The target is bacterial ferrous iron transport protein A.

Target sequence: MGDGLRSGDGLRSLAVGERASVIGFKEGTKHYRQKLLAMGLTPGAEITVVRVAPLGDPVEIKVRGFSLSLRKDEADALKIERLAP

Starting nanobody, numbered sequentially along the chain: QVQLQESGGGLVQPGGSLRLSCAASGSISSIDVVGWYRQAPGKQREPVAISQLGEKDSYAEPVKGRFTISRDNAQNKVYLQMNSLKPEDTAVYYCWLLGPGSTPVSWGQGTQVTVSS

Folding the sequences together gives this model.
């Protein structure tokens, strides 16, 4: 099931330019959690979607002034909350 | 579990260059992510450079165009080439890596870089 929630859950549901805050990590993703935390994606971090690759898999985001590329599984491990424009 | 040892830090004048090395105790040829963080006195540890396997390298804005991360899989080393150094680059620099699968993140002990006249 790649689509669990309809209320803006999941980083990959965001459009380019949308902002969100990291609120945590989905269950069963602890090995992705270690990588995401090491890359600066900690609870409370604000992220902006910068680019979605032409094939839709890697997502480029900006966090803490740093541009990161996330694979589908990595992006899906994040719990996020959309921020108002 | 991979052990990491940084080296190459030191005292350098503004505009100078240093090359930091991070020696790994095991193979890094399949290491998913390697990176460098730095921590200046009284500041939070901040990312500097990240190399993800199969992806373009990423740099923090203050260092773009001046720093280059690289890997030497034959020697099991990760490097950070630092050019045009500025006093604000003064910090302890740490390397880290994440192996494939559920391998834990490994961190080094750090190497001091001081940029001063």
């Amino acid at each position: 099931m790649g689509d669990g929630l309809r209320s803006g859950d999941g980083l990959r549901s965001l459009a380019v330019g949308e902002r969100a805050s990291v609120i945590g990590f989905k269950e069963g993703t602890k090995h992705y959690r270690q990588k995401l935390l090491a890359m600066g994606l900690t609870p409370g971090a604000e992220i902006t979607v910068v680019r979605v690759a032409p094939l839709g898999d890697p997502v480029e985001i900006k966090v803490r002034g740093f541009s990161l590329s996330l694979r589908k599984d990595e992006a899906d491990a994040l719990k996020i909350e959309r921020l108002a424009p | 579990q991979v052990q990491l040892q940084e080296s190459g830090g030191g005292l350098v004048q503004p505009g100078g260059s240093l090359r930091l090395s991070c020696a790994a105790s095991g193979s890094i040829s399949s290491i998913d992510v390697v990176g460098w963080y730095r921590q200046a006195p009284g500041k939070q540890r901040e990312p500097v450079a990240i190399s993800q396997l199969g992806e373009k390298d990423s740099y923090a804005e203050p260092v773009k165009g001046r720093f280059t991360i690289s890997r030497d899989n034959a020697q099991n080393k990760v490097y950070l080439q630092m050019n045009s150094l500025k006093p604000e680059d003064t910090a302890v620099y740490y390397c880290w890596l994440l192996g494939p699968g559920s391998t834990p993140v490994s961190w080094g002990q750090g190497t001091q870089v001081t940029v001063s006249s």

All structures and outcomes here come from computational modelling, and none has been measured.

## Step 1: L98R

How is binding affected by L98R, in the binder's CDR3?

Prediction: Negatively. The model cannot place the nanobody reliably with either leucine or arginine, so no contact explains the decline. The starting design remains the parent sequence.

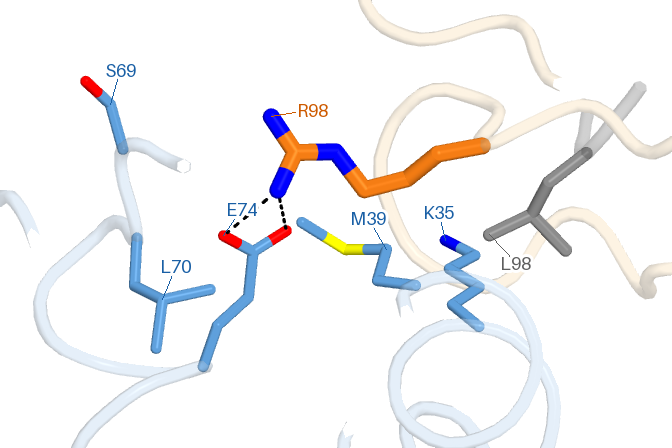
L98R near target K35, M39, S69, L70 and E74, with the old side chain gray, the new one orange and target residues blue. In every panel, a dashed line is a polar contact in that particular model; the text goes by what most predictions agree on, which may be fewer bonds.

## Step 2: V33I and G101Y

Is the variant with V33I in CDR1 and G101Y in CDR3 worse at binding than the parent sequence?

Prediction: Yes, worse. Both edits add bulk, but the docking stays uncertain and their effects cannot be separated. Neither is kept.

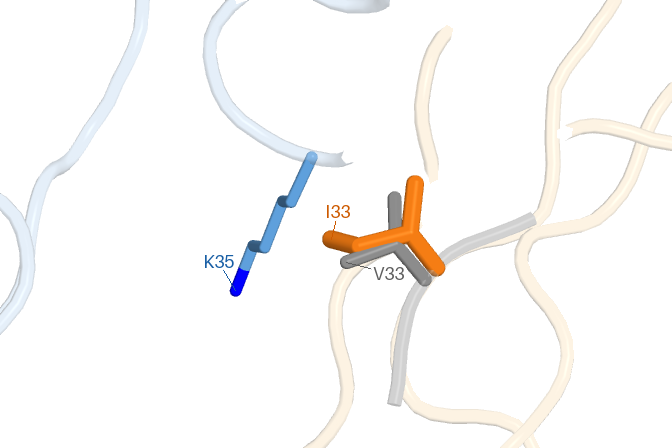
V33I beside target K35.

## Step 3: V105I

Is V105I, in CDR3, harmful or helpful to the complex?

Prediction: Neither; roughly neutral. The slightly larger hydrophobic side chain leaves the binder without a dependable position on the target. Valine stays.

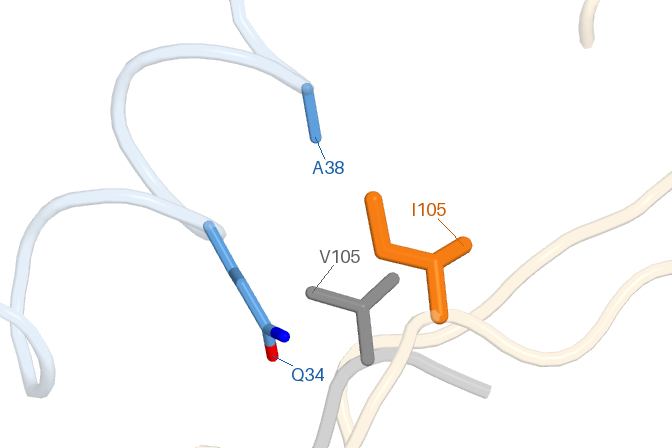
V105I with target Q34 and A38.

## Step 4: E55F

Is the CDR2 variant E55F worth pursuing for binding?

Prediction: Yes, it binds far better. A well-defined complex emerges, with F55 resting against target P58, S69 and R71. An aromatic ring suits the nonpolar surfaces of a proline and an arginine stem, so it probably supplies an anchor that glutamate cannot. This variant becomes the parent sequence.

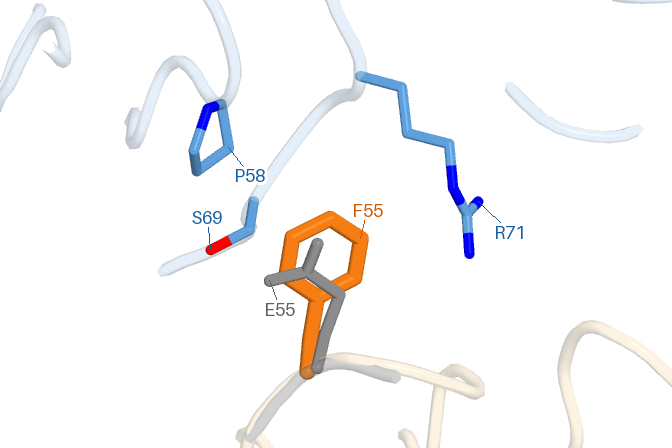
E55F with target P58, S69 and R71.

## Step 5: L53F and S58R

What do L53F and S58R, both in CDR2, do to affinity?

Prediction: Affinity decreases sharply. In the parent sequence, the L53 backbone hydrogen-bonds to target R71, while S58 lies against target F66 and bonds to the backbone of target S67. After the edits, the docking is unreliable. Either larger side chain might crowd this strand of the target, and both are discarded.

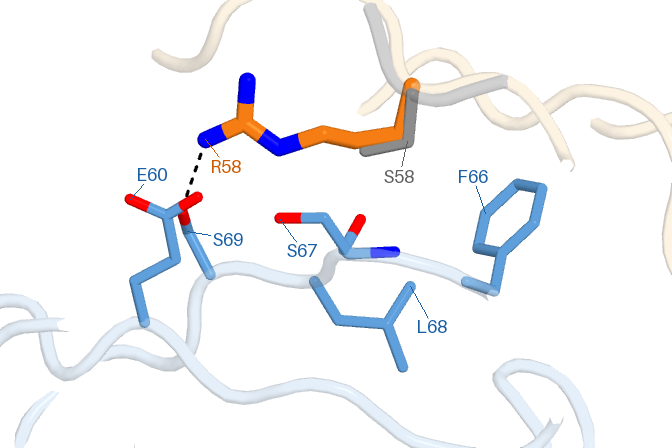
S58R with target E60, F66, S67, L68 and S69.

## Step 6: S29T and P104T

With S29T in CDR1 and P104T in CDR3, does the binder retain, exceed or fall short of the parent sequence's binding?

Prediction: It exceeds it. Position 29 makes no lasting contact, and position 104 only grazes target Q34, before and after. Elsewhere, binder Y37, I50 and T103 gain contacts with target A38, L68 and H31, respectively. Binder Q52 loses a hydrogen bond to target K35, and binder L98 leaves target Q34. The binder may be settling differently, though neither edit can be credited alone. Both join the parent sequence.

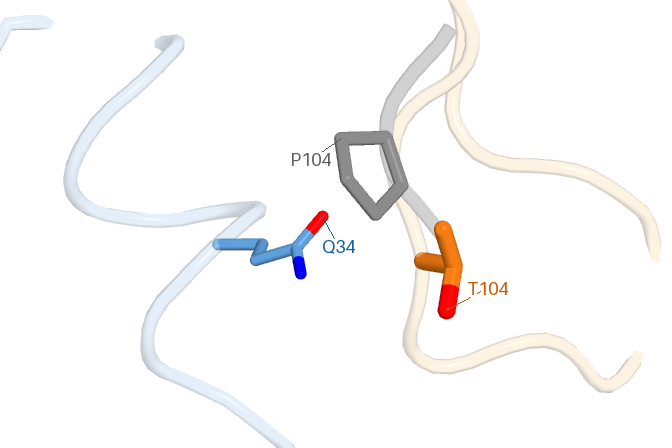
P104T beside target Q34.

## Step 7: S58T and T103I

How is binding affected by S58T in CDR2 together with T103I in CDR3?

Prediction: Very negatively. T58 preserves serine's contacts and adds packing on target S67, while position 103 moves from target H31 to Q34. Binder V33 and I50 lose target M39, and binder Y37 loses target A38. This loosening of the hydrophobic contacts may be the cost, but either edit could cause it. Neither is kept.

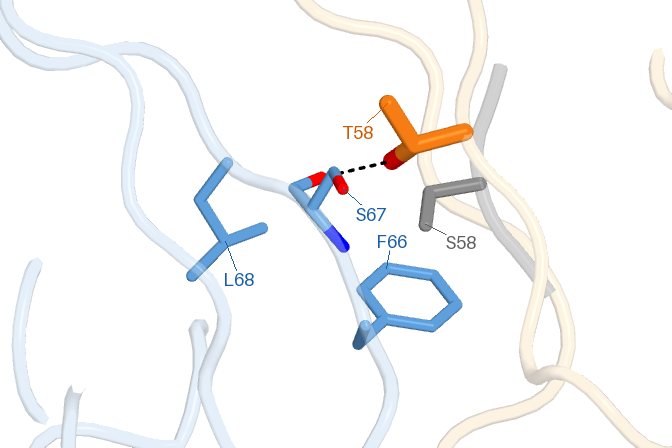
S58T with target F66, S67 and L68.

## Step 8: Q52G

Is the CDR2 variant Q52G worse at binding than the parent sequence?

Prediction: Yes, far worse. Q52 leans on target M39 and hydrogen-bonds to the backbone of target S69, linking a helix and a strand. Glycine has no side chain to span them, which may be why the model no longer settles on a complex. Glutamine stays.

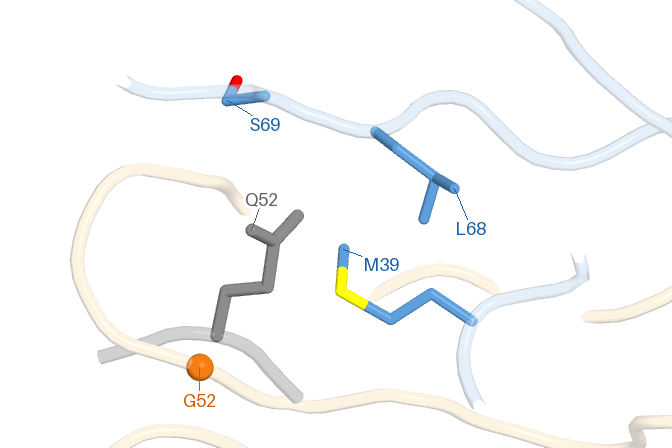
Q52G, overlaid on the parent sequence's pose, with target M39, L68 and S69.

## Step 9: I50E

Is I50E, in CDR2, harmful or helpful to the complex?

Prediction: Very harmful. I50 nestles among target M39, F66 and L68, all hydrophobic. With glutamate, the binder's placement becomes uncertain, probably because a charge there would give up water without finding a partner. Isoleucine stays.

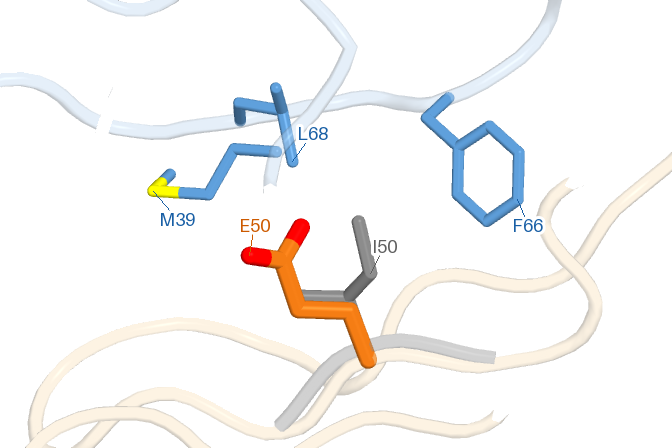
I50E, overlaid on the parent sequence's pose, with target M39, F66 and L68.

## Step 10: S58Y

Is the CDR2 variant S58Y worth pursuing for binding?

Prediction: No, it binds far worse. Tyrosine spreads across target F66, S67, L68 and S69, trading serine's bond to the S67 backbone for one to S69. Meanwhile, binder V33 loses target M39, I50 loses target L68, and the V105 backbone loses its bond to target Q34. The ring seems to gain local contact at the expense of the overall fit. Serine stays.

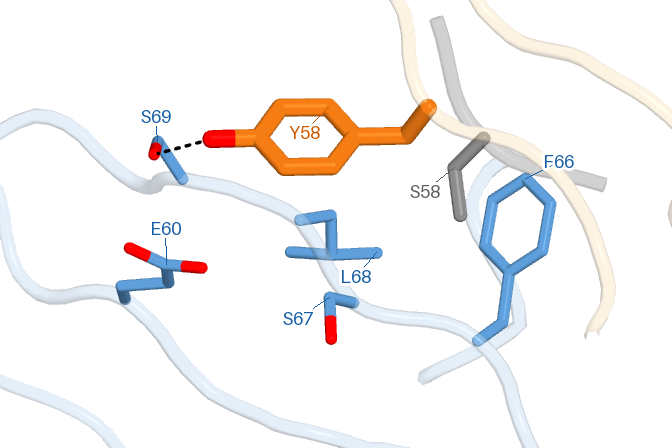
S58Y with target E60, F66, S67, L68 and S69.

## Step 11: Q52S

What does Q52S, in CDR2, do to affinity?

Prediction: Affinity decreases sharply. As with glycine, no reliable complex forms. Serine can hydrogen-bond, but is probably too short to reach both target M39 and the S69 backbone. Glutamine stays.

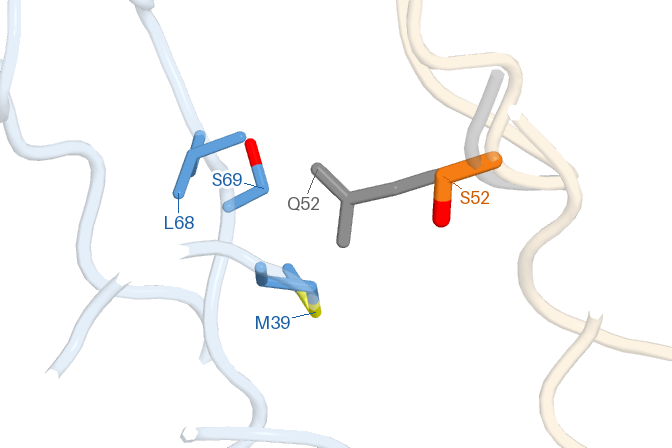
Q52S, overlaid on the parent sequence's pose, with target M39, L68 and S69.

## Step 12: D32R and T104S

With D32R in CDR1 and T104S in CDR3, does the binder retain, exceed or fall short of the parent sequence's binding?

Prediction: It falls far short. D32 forms a salt bridge with target K35, despite the like charge of target E74 nearby. R32 holds no contact, and S104 loses threonine's light touch on target Q34. Binder Y37 and Q52 gain hydrogen bonds, but V33, I50 and A60 lose packing on target M39, L68 and F66, respectively. The charge reversal is a plausible cause, though it is not isolated. Both edits are dropped.

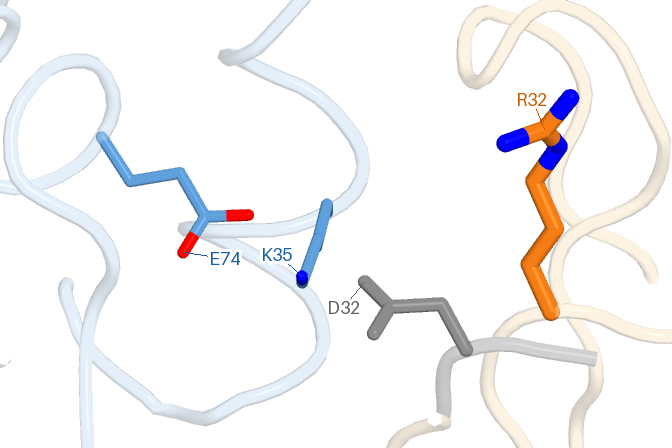
D32R with target K35 and E74.

## Step 13: F55L

How is binding affected by F55L, in CDR2?

Prediction: It isn't, really. Leucine covers the same target P58, S69 and R71, suggesting that hydrophobic bulk matters more than aromaticity. Other shifts appear to balance: for example, binder K56 pairs with target E60 but also nears the like-charged target R51. Phenylalanine stays.

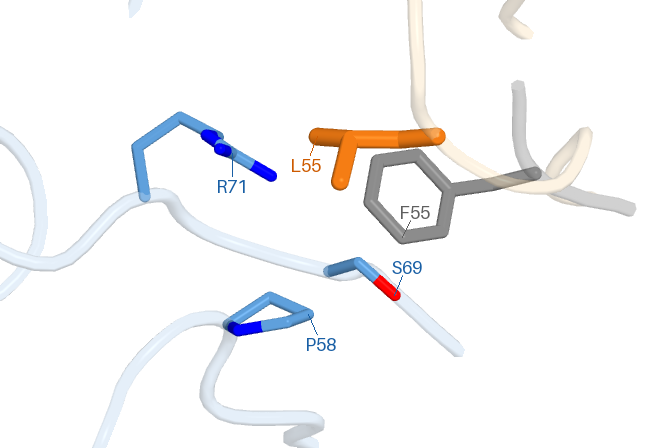
F55L with target P58, S69 and R71.

## Step 14: T104K

Is the CDR3 variant T104K worse at binding than the parent sequence?

Prediction: No, they are comparable. Lysine lies more fully against target Q34 than threonine does, but forms no salt bridge. The position seems peripheral enough to tolerate a long, charged side chain. Threonine stays.

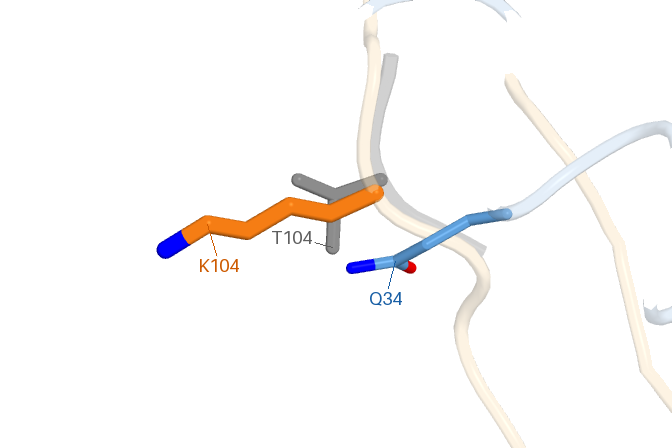
T104K beside target Q34.

## Step 15: V33H

Is V33H, in CDR1, harmful or helpful to the complex?

Prediction: Harmful. V33 touches target K35 and M39. Histidine adds a hydrogen bond to K35 but gives up M39, and binder D32 loses its salt bridge to K35 while moving away from target E74. The new bond apparently does not repay the lost packing and charge pair. Valine stays.

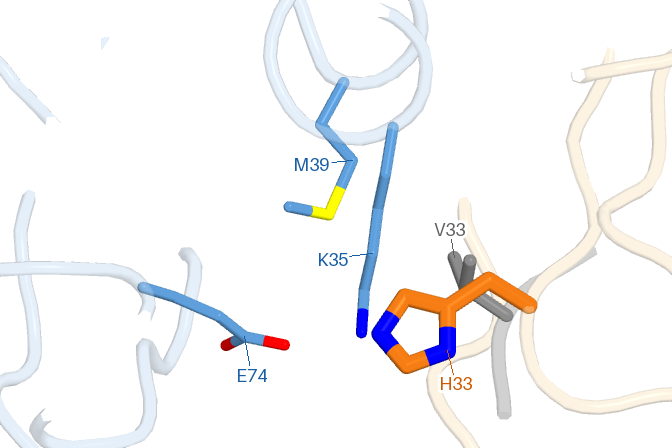
V33H with target K35, M39 and E74.

## Step 16: D32S and T103E

Is the variant with D32S in CDR1 and T103E in CDR3 worth pursuing for binding?

Prediction: No, it binds worse. S32 loses the salt bridge to target K35. E103 only brushes target K30, H31 and Q34, where threonine sits against H31. Binder Q52 gains a bond to K35, but I50 loses target L68 and V105 loses its bond to Q34. Either edit may be responsible, and neither is kept.

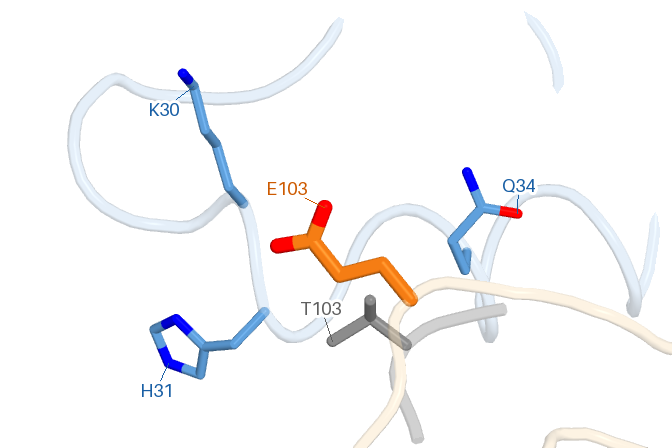
T103E, with the old binder overlaid on the new pose, near target K30, H31 and Q34.

## Step 17: P100V

What does P100V, in CDR3, do to affinity?

Prediction: Affinity increases. Neither residue makes a lasting contact with the target, but binder W107 now rests on target A38. Removing proline's backbone constraint may let the loop settle more favorably, an indirect effect that the contacts cannot establish. P100V joins the parent sequence.

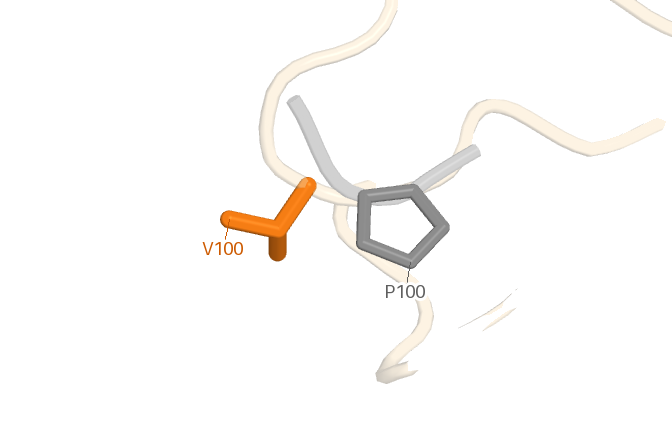
P100V, with no target residue close enough to be drawn.

## Step 18: W96L

Does the CDR3 variant W96L retain, exceed or fall short of the parent sequence's binding?

Prediction: It falls far short. W96 covers target A38 and M39, whereas leucine holds neither. Binder S58 gains contact with target F66, but V33, Y37 and P47 lose target M39, A38 and R64, respectively. Tryptophan's broad ring probably fills space that leucine cannot, supporting the surrounding contacts. It stays.

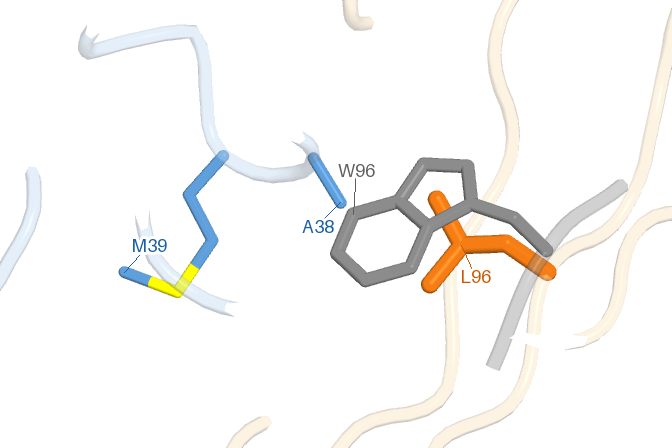
W96L with target A38 and M39.

## Step 19: T103N

How is binding affected by T103N, in CDR3?

Prediction: Hardly at all. Asparagine, also small and polar, rests on target H31 just as threonine does. The parent sequence is unchanged.

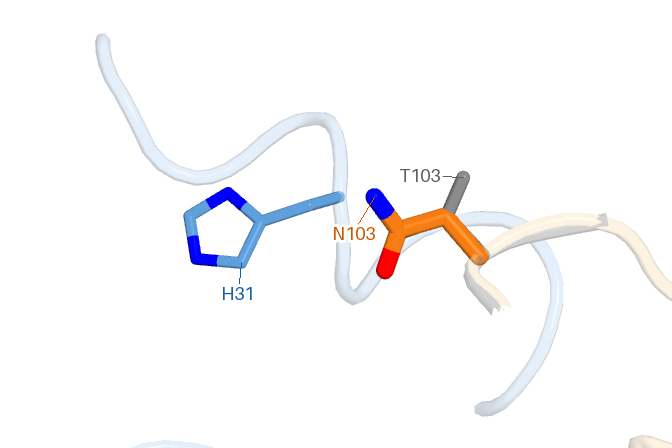
T103N beside target H31.

## What the predictions favor

The best design carries S29T, E55F, P100V and P104T. It has a confidently modelled interface and is predicted to bind far better than the start.

Final sequence: QVQLQESGGGLVQPGGSLRLSCAASGSITSIDVVGWYRQAPGKQREPVAISQLGFKDSYAEPVKGRFTISRDNAQNKVYLQMNSLKPEDTAVYYCWLLGVGSTTVSWGQGTQVTVSS

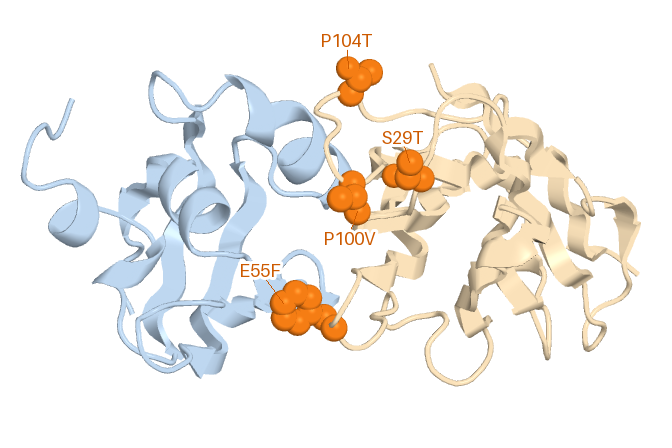
The final complex, with the target pale blue, the binder pale orange and side chains that differ from the start as orange spheres.

The predictions favor a hydrophobic anchor at binder position 55, phenylalanine or leucine, against target P58, S69 and R71. They also favor close nonpolar cover of target A38, M39, F66 and L68, chiefly by the large W96 and branched I50, supported by V33, Y37, V105 and W107.

Polar contacts complete the modelled fit. Binder Q52 needs the length to reach the target's S69 backbone, and a small S58 suits the S67 backbone. An acidic D32 pairs with target K35, though it is only tested alongside other edits. Binder positions 103 and 104 tolerate some variation, and replacing CDR3 prolines may help indirectly.

The predictions argue against a charge at binder position 50, shorter side chains at 52 or 96, bulk at 58 and histidine at 33. Extra contacts at one position are not expected to help when they cost the packing around target M39.